# Tuning an antibody against a Lachnospiraceae poly(A) polymerase

This site poses a mixed chemical problem: a helical face rich in hydrophobic side chains lies beside a strand bearing both acidic and basic ones. An antibody must cover the first without burying the charges of the second unpaired. The target was a poly(A) polymerase from Lachnospiraceae, possibly just one domain of it.

Target sequence: MKLKKGVDIMEFIKGIKTCKGDVFFESPEDKIDLKSALSQYVFISILSNKKLMESGGIHCENPEDFRNLEAYLE

Starting antibody Fv: VH: QVQLQESGPGLVKPSETLSLTCSVSGASILYRFWIWIRQPAGKGLEWIGRFLYNVLTNYNPSLRSRVTMSVDTSKNQFSLKLTSVTAADTAVYYCARLNHLGSSGIGIDYWGQGTLVTVSS VL: DIQMTQSPATLSASVGDRVSITCRASQSIGDELAWYQQKPGKAPKLLIYKASTLQSGVPSRFSGSGSGSEFTLTISSLQPDDFAIYYCQQGDDELETFGQGTKVEIK

Here is the predicted structure of the unmutated complex.
């Protein structure tokens, strides 16, 4: 799943906080835990790098958590 | 593989400035947290500061008035300055990186070898 | 400020023993705790992060447990290579704090 263009990142982060399971940004080179406060800063730092963002996607370990995030994903 | 190496003077006079550089190979300084930590002989570990380039810098409050960290992205290096040193600042100084690979993480997975800095007249 | 207190300060044990080290936080830190091993003259080595996740390359005799404010590092069968000093550590979005260390030494 990919993050939609123009998404309000702070609302996406708030949505992640409501998830019951782990949520990751996964790419061939990285797996970033989006529920960890420090790792959220790392994720925010890569948002302006289009190639890094296109190389990865959002993954929920609990599939039911996708409902909390659908508005932000494509 | 990621490697970190501290460099700088091993002896610093009291009241002067301690300056150290960490050279990073095998990974970019960008998009990762980097940390300075010190350890006086026979004592525990003390965090000095950490940063994520252009996003966030945090210093240990007990050292904040004396510490500055900086980055040279073109050399893939970061540096520590600690001003007005005393004998209490004698320690092994480590540079390090936070682990965020795999499932999640707050943990420091890559450490330099450490460099002893002695504060003495 | 969060304080991290380890117990015991020193632990004497024999090869083959099961040993446990406790780390207590002055406030709840969820599962944001790491454990490190340090041998003389060497940098610390990460053993466990997120309270219970074993770092790659660390032997399976090491395990971590706990959440909230009390955490335990366990070595199920102590080996000669395990005599070292162990530190717990927490980090949040402002601070990093280490415990004072626990020395595991040969009985």
């Amino acid at each position: 799943m990919k993050l939609k263009k123009g998404v309000d990142i702070m609302e996406f982060i708030k949505g992640i906080k409501t998830c019951k399971g782990d949520v990751f940004f996964e790419s061939p080179e990285d797996k970033i835990d989006l529920k960890s406060a420090l790792s959220q800063y790392v994720f925010i730092s890569i948002l302006s790098n289009k190639k890094l963002m296109e190389s990865g996607g959002i993954h929920c370990e609990n599939p039911e958590d996708f409902r909390n995030l659908e508005a932000y994903l494509e | 593989q990621v490697q970190l190496q501290e460099s700088g003077p091993g002896l610093v006079k009291p009241s002067e400035t301690l300056s150290l550089t960490c050279s990073v190979s095998g990974a970019s300084i960008l998009y990762r947290f980097w940390i300075w930590i010190r350890q006086p002989a026979g004592k525990g570990l003390e965090w000095i500061g950490r940063f994520l380039y252009n996003v966030l810098t945090n210093y240990n409050p007990s050292l904040r008035s004396r510490v500055t960290m900086s980055v040279d992205t073109s050399k893939n290096q970061f540096s520590l300055k600690l001003t007005s040193v005393t004998a209490a600042d004698t320690a092994v100084y480590y540079c390090a990186r936070l682990n965020h690979l795999g499932s999640s993480g707050i943990g420091i997975d890559y450490w330099g070898q450490g460099t002893l800095v002695t504060v003495s007249s | 400020d969060i304080q991290m207190t380890q117990s015991p300060a020193t632990l004497s044990a024999s090869v083959g023993d099961r040993v446990s080290i406790t780390c207590r936080a002055s406030q709840s830190i969820g599962d944001e705790l790491a454990w490190y091993q340090q041998k003389p003259g060497k940098a610390p080595k990460l053993l466990i992060y997120k309270a219970s996740t074993l770092q790659s390359g660390v032997p399976s005799r090491f395990s971590g447990s706990g959440s909230g404010s009390e955490f335990t590092l366990t070595i199920s069968s102590l080996q000669p290579d395990d005599f070292a000093i162990y530190y717990c550590q927490q980090g949040d979005d402002e601070l990093e704090t280490f415990g004072q260390g626990t020395k595991v030494e040969i009985k």

All structures and binding effects described here came from calculation, not experiment. HC and LC denote the antibody's heavy and light chains, each numbered sequentially. Every variant was built on and compared with the reference, the best design up to that point.

## HC R32Y + G102P

HC R32 formed a salt bridge with target D30, and HC G102 grazed target K31. Predicted binding was far weaker, and no reliable complex emerged. The lost bridge or a stiffened loop could have contributed, but neither was tested alone.

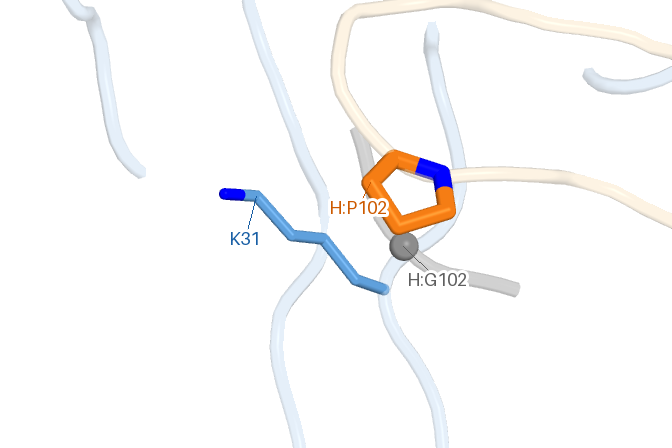
HC G102P near target K31, overlaid on the reference pose, with the old side chain gray, the new one orange and target residues blue. These views use one predicted model apiece and draw its polar contacts as dashes; the discussion ignores those that don't recur across predictions.

## HC R32Y + L98I + L101H

Alongside the HC R32 salt bridge, HC L98 lightly touched target L38, and HC L101 brushed target D30 and K31. Predicted affinity was much higher, and this variant became the reference.

HC H101 hydrogen-bonded to target D30 and packed against it and V42, while HC Y32 and I98 made no lasting contact. HC R50 left target L38, and LC K50 lost its salt bridge to target D33. Histidine plausibly suited this boundary because its ring can both pair with a carboxylate and cover a nonpolar neighbor. The old bridge to D30 was evidently dispensable here.

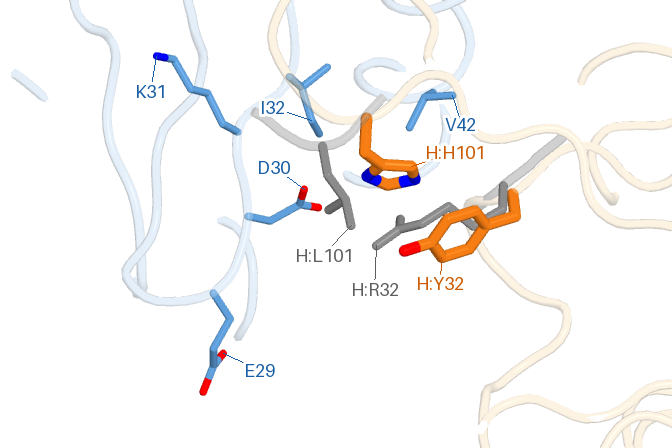
HC L101H + R32Y with target D30, K31 and V42.

## HC Y31V + S104R

HC Y31 lay against target S45, I46 and L52 and hydrogen-bonded to N49; HC S104 skimmed target D33. The modelled interface deteriorated sharply, leaving no dependable pose. Valine lacks tyrosine's reach and hydroxyl, a likely cost.

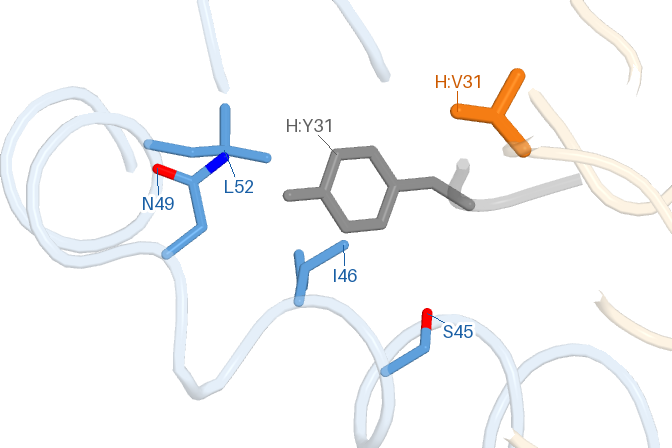
HC Y31V beside target S45, I46, N49 and L52.

## HC L52V + H101N + G102L

HC L52 covered target Y41, V42 and S45, HC H101 engaged target D30 and V42, and HC G102 made backbone hydrogen bonds with target K31 and D33. The calculation strongly disfavored this combination and could not place it confidently. Shortening two contacting side chains may have loosened the fit.

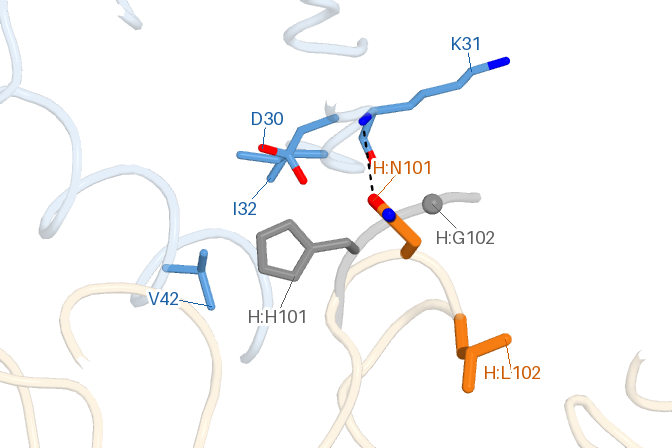
HC H101N + G102L near target D30, K31 and V42.

## HC V55H + G102P + I106P

HC V55 rested on target Y41 and S45, HC G102 bonded to the target strand's backbone, and HC I106 had no steady partner. The modelled interface improved, making this the reference.

HC H55 now packed on target I44 and S45. HC P102 traded the backbone bonds for packing on target F24 and K31, while HC P106 stayed out of contact. HC H100 moved from target L38 and S39 to hydrogen-bond with D30, and HC R50 regained target L38. The prolines may have steadied CDR-H3, although no single substitution could be credited. G102P had also appeared in the first variant, so its effect probably depended on its neighbors.

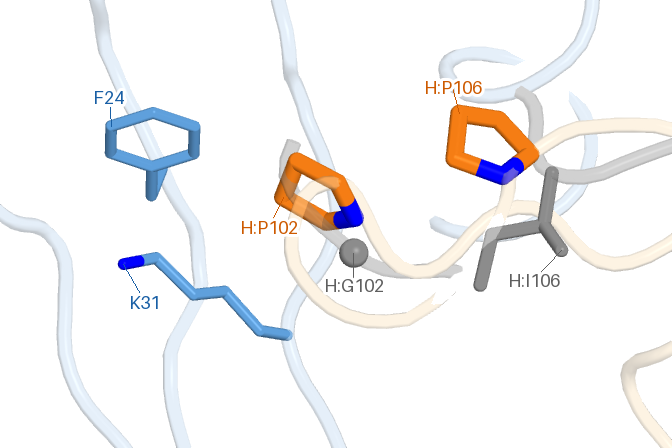
HC G102P + I106P with target F24 and K31.

## HC F33K + L56N

HC F33 sat against target L38, Y41 and V42, and HC L56 against Y41. These substitutions were predicted to weaken binding greatly, with no convincing pose. Polar groups probably made poor partners for this hydrophobic helix face.

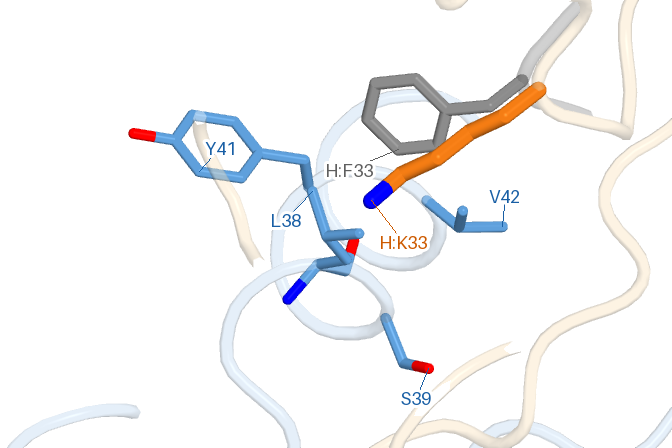
HC F33K overlaid on the reference pose, near target L38, Y41 and V42.

## HC L56V + P102R

HC L56 touched target Y41, while HC P102 packed on target F24 and K31. Predicted affinity was much lower. HC V56 kept its contact, but HC R102 lost F24 and only brushed K31. HC H100 released target D30 and HC L52 left target S45, despite a restored bridge between LC K50 and target D33. A flexible cation beside a lysine may have unsettled the loop.

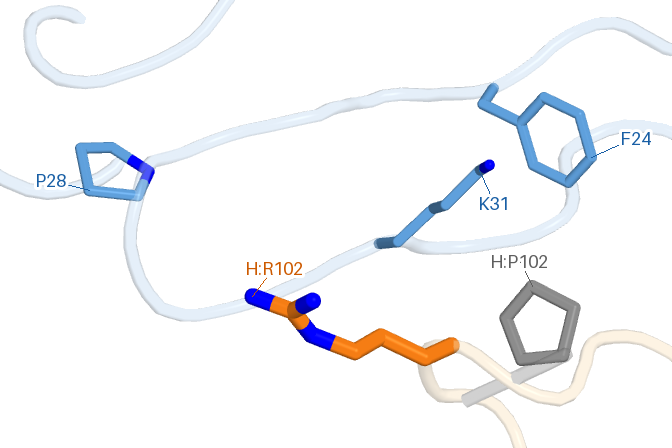
HC P102R near target F24, P28 and K31.

## HC Y31Q + P102L with LC D92E

HC Y31 reached target S45, I46, N49 and L52, HC P102 met target F24 and K31, and LC D92 grazed target L38. Predicted binding was far weaker, and the placement was uncertain. Glutamine can hydrogen-bond but offers no aromatic face, one possible explanation.

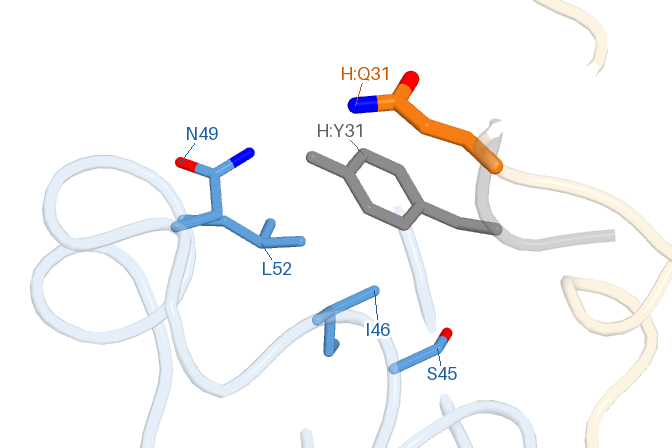
HC Y31Q with target S45, I46, N49 and L52.

## HC H101F + S103T

HC H101 now packed on target D30 and K31, and HC S103 only skimmed K31. The pair was heavily disfavored by the calculation, which found no trustworthy arrangement. A wholly nonpolar ring may have suited these charged neighbors poorly.

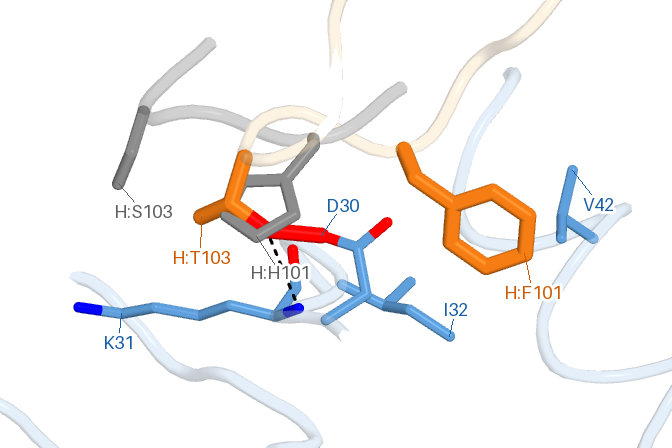
HC H101F + S103T beside target D30 and K31.

## HC H55V + H101Y with LC G91V

HC H55 contacted target I44 and S45, HC H101 contacted target D30 and K31, and LC G91 had no stable contact. Predicted affinity was much lower, without a settled pose. Valine had served at HC 55 earlier, so suspicion fell more on the added bulk at the other two positions.

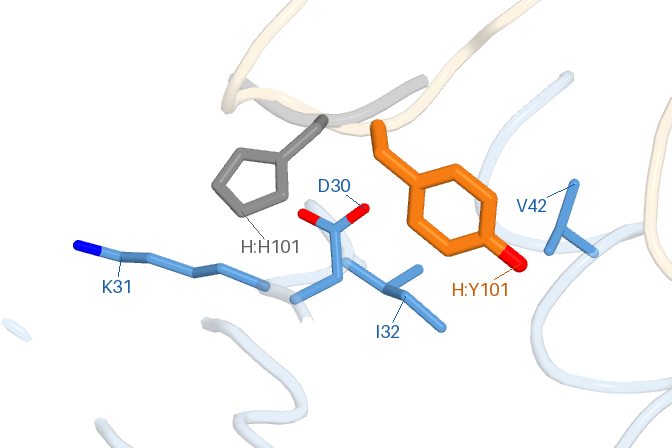
HC H101Y near target D30, K31 and V42.

## HC L52T + H101K

HC L52 spanned target Y41, V42 and S45, while HC H101 adjoined target D30 and K31. The modelled interface deteriorated severely and lost its defined pose. Threonine offers less hydrophobic surface, and lysine's attraction to D30 might have been offset by K31.

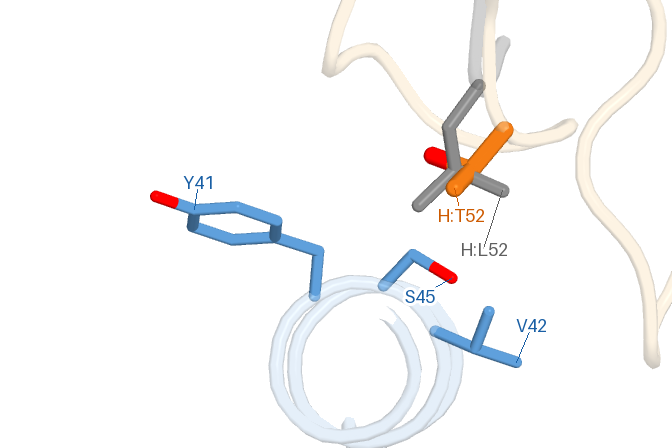
HC L52T with target Y41, V42 and S45.

## HC Y31D + R50I with LC G91R

HC Y31 covered the target patch around I46 and L52, HC R50 leaned on target L38, and LC G91 made no regular contact. The trio was predicted to weaken binding substantially, and no credible complex formed. Placing a carboxylate against nonpolar residues was one likely penalty.

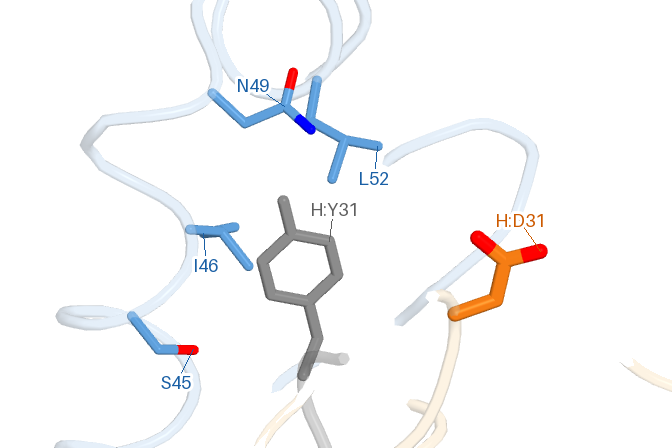
HC Y31D overlaid on the reference pose, beside target I46, N49 and L52.

## HC Y31R + F33V

Between them, HC Y31 and F33 covered the target from L38 to L52. Predicted binding was much weaker, with no reliable placement. Removing both rings probably stripped away too much packing.

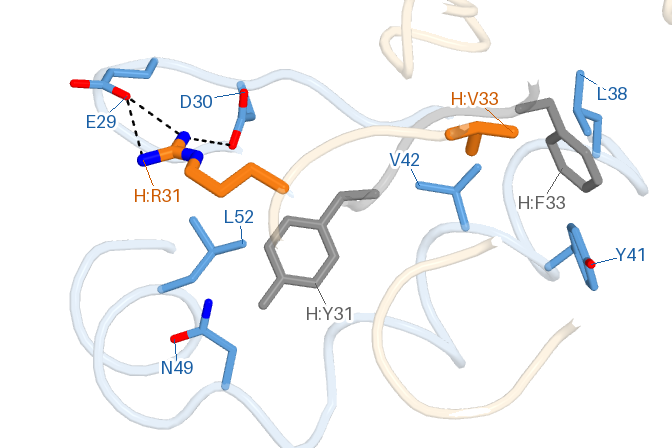
HC Y31R + F33V with target L38, Y41, V42, N49 and L52.

## HC F33R + R50K + L52V

HC F33 and L52 shared target Y41 and V42, and HC F33 and R50 both touched target L38. The calculation strongly disfavored the variant and left its pose unresolved. A charge and a shorter side chain may together have disrupted the hydrophobic core of the interface.

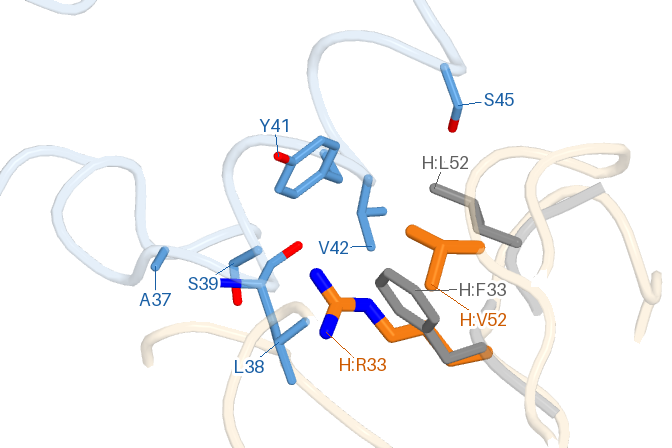
HC F33R + L52V overlaid on the reference pose, near target L38, Y41 and V42.

## HC F33D + L56I

HC F33 packed on target L38, Y41 and V42, with HC L56 also on Y41. Predicted affinity was far lower, and no pose was dependable. The leucine exchange was conservative, so the cost of burying aspartate seemed the likelier cause.

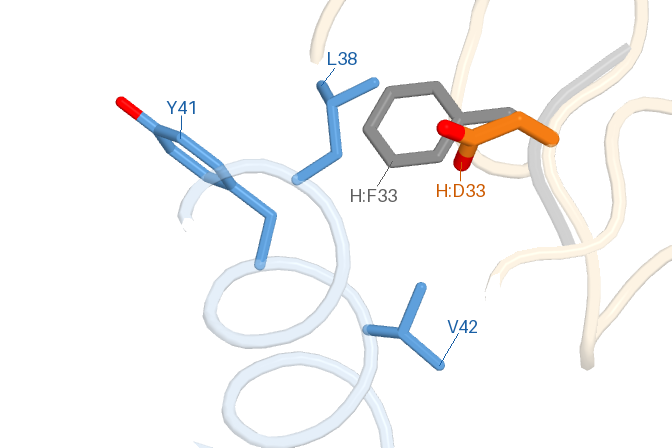
HC F33D overlaid on the reference pose, facing target L38, Y41 and V42.

## HC H101L + P102S

HC H101 and P102 together covered target F24, D30 and K31. The modelled interface deteriorated greatly, yielding no clear pose. Restoring leucine and removing proline's constraint may have undone the loop's fit to the strand.

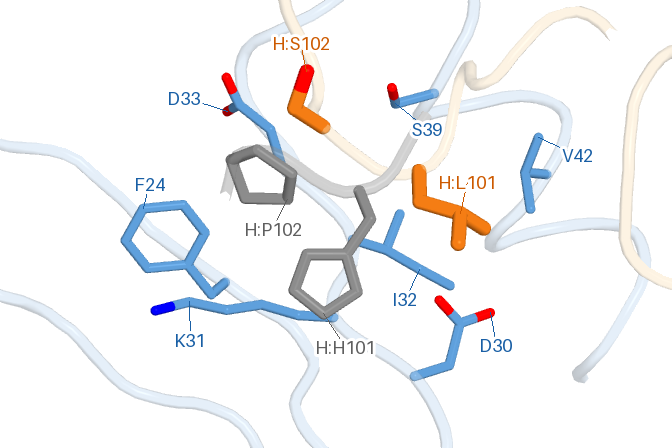
HC H101L + P102S overlaid on the reference pose, near target F24, D30 and K31.

## HC I29L + R50K

HC I29 had no steady target contact, and HC R50 packed on target L38. Predicted binding was stronger, and the variant became the reference. Neither new side chain held a contact, but LC D93 gained packing on target L38 and Y41. The benefit was probably indirect, perhaps because the slimmer lysine made room for the light chain.

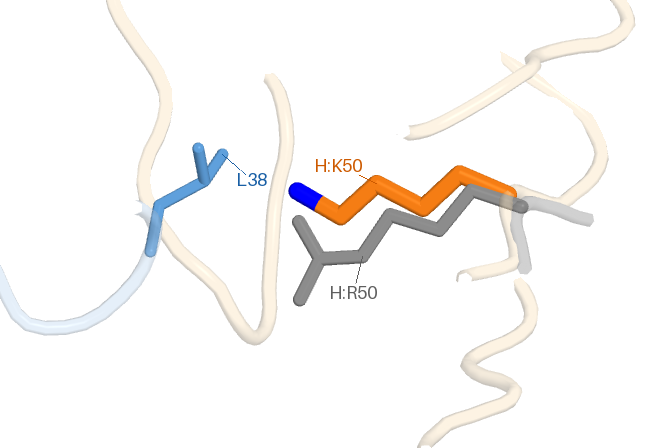
HC R50K beside target L38.

## HC L56H + P102L

HC L56 rested on target Y41, and HC P102 on target F24 and K31. Predicted affinity was much lower. Both replacements kept those contacts, and HC L102 added a backbone hydrogen bond to K31. HC H100 shifted to target L38 and S39, handing its hydrogen bond with target D30 to HC H101, while HC H55 lost target I44. These exchanges did not clearly explain so large a decline.

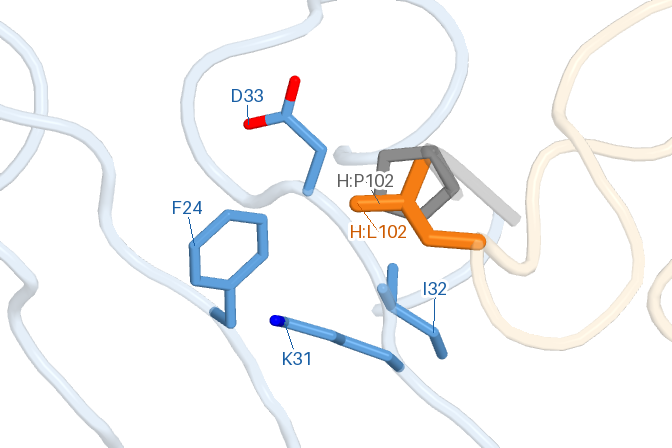
HC P102L with target F24, K31 and D33.

## What the target wants from a binder

The best design carried HC I29L + R32Y + R50K + V55H + L98I + L101H + G102P + I106P and an unchanged LC. Its modelled pose was confident, and its predicted binding was far stronger than that of the starting antibody.

Final sequence: VH: QVQLQESGPGLVKPSETLSLTCSVSGASLLYYFWIWIRQPAGKGLEWIGKFLYNHLTNYNPSLRSRVTMSVDTSKNQFSLKLTSVTAADTAVYYCARINHHPSSGPGIDYWGQGTLVTVSS VL: DIQMTQSPATLSASVGDRVSITCRASQSIGDELAWYQQKPGKAPKLLIYKASTLQSGVPSRFSGSGSGSEFTLTISSLQPDDFAIYYCQQGDDELETFGQGTKVEIK

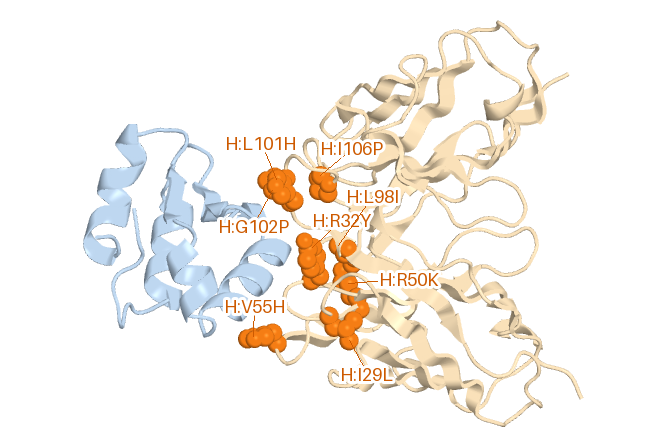
The final complex, with the target pale blue, the antibody pale orange and side chains that differ from the start as orange spheres.

On the helical face, the predictions favored aromatic and aliphatic cover: HC F33 on target L38, Y41 and V42, leucines at HC 52 and 56 around target Y41, and HC Y31 on target I46 and L52 with a hydrogen bond to N49. HC H55 met target I44 and S45, and LC D93 met target A37, L38 and Y41.

Along the strands, they favored compact rings: histidines at HC 100 and 101 around target D30, and proline at HC 102 against target F24 and K31. Salt bridges to target D30 and D33 were not required.

The calculations argued against charged or smaller residues at HC 31 and 33, shortening HC L52, and replacing HC L56, H101 or P102. Because substitutions always came in groups, these preferences remain inferences from combinations.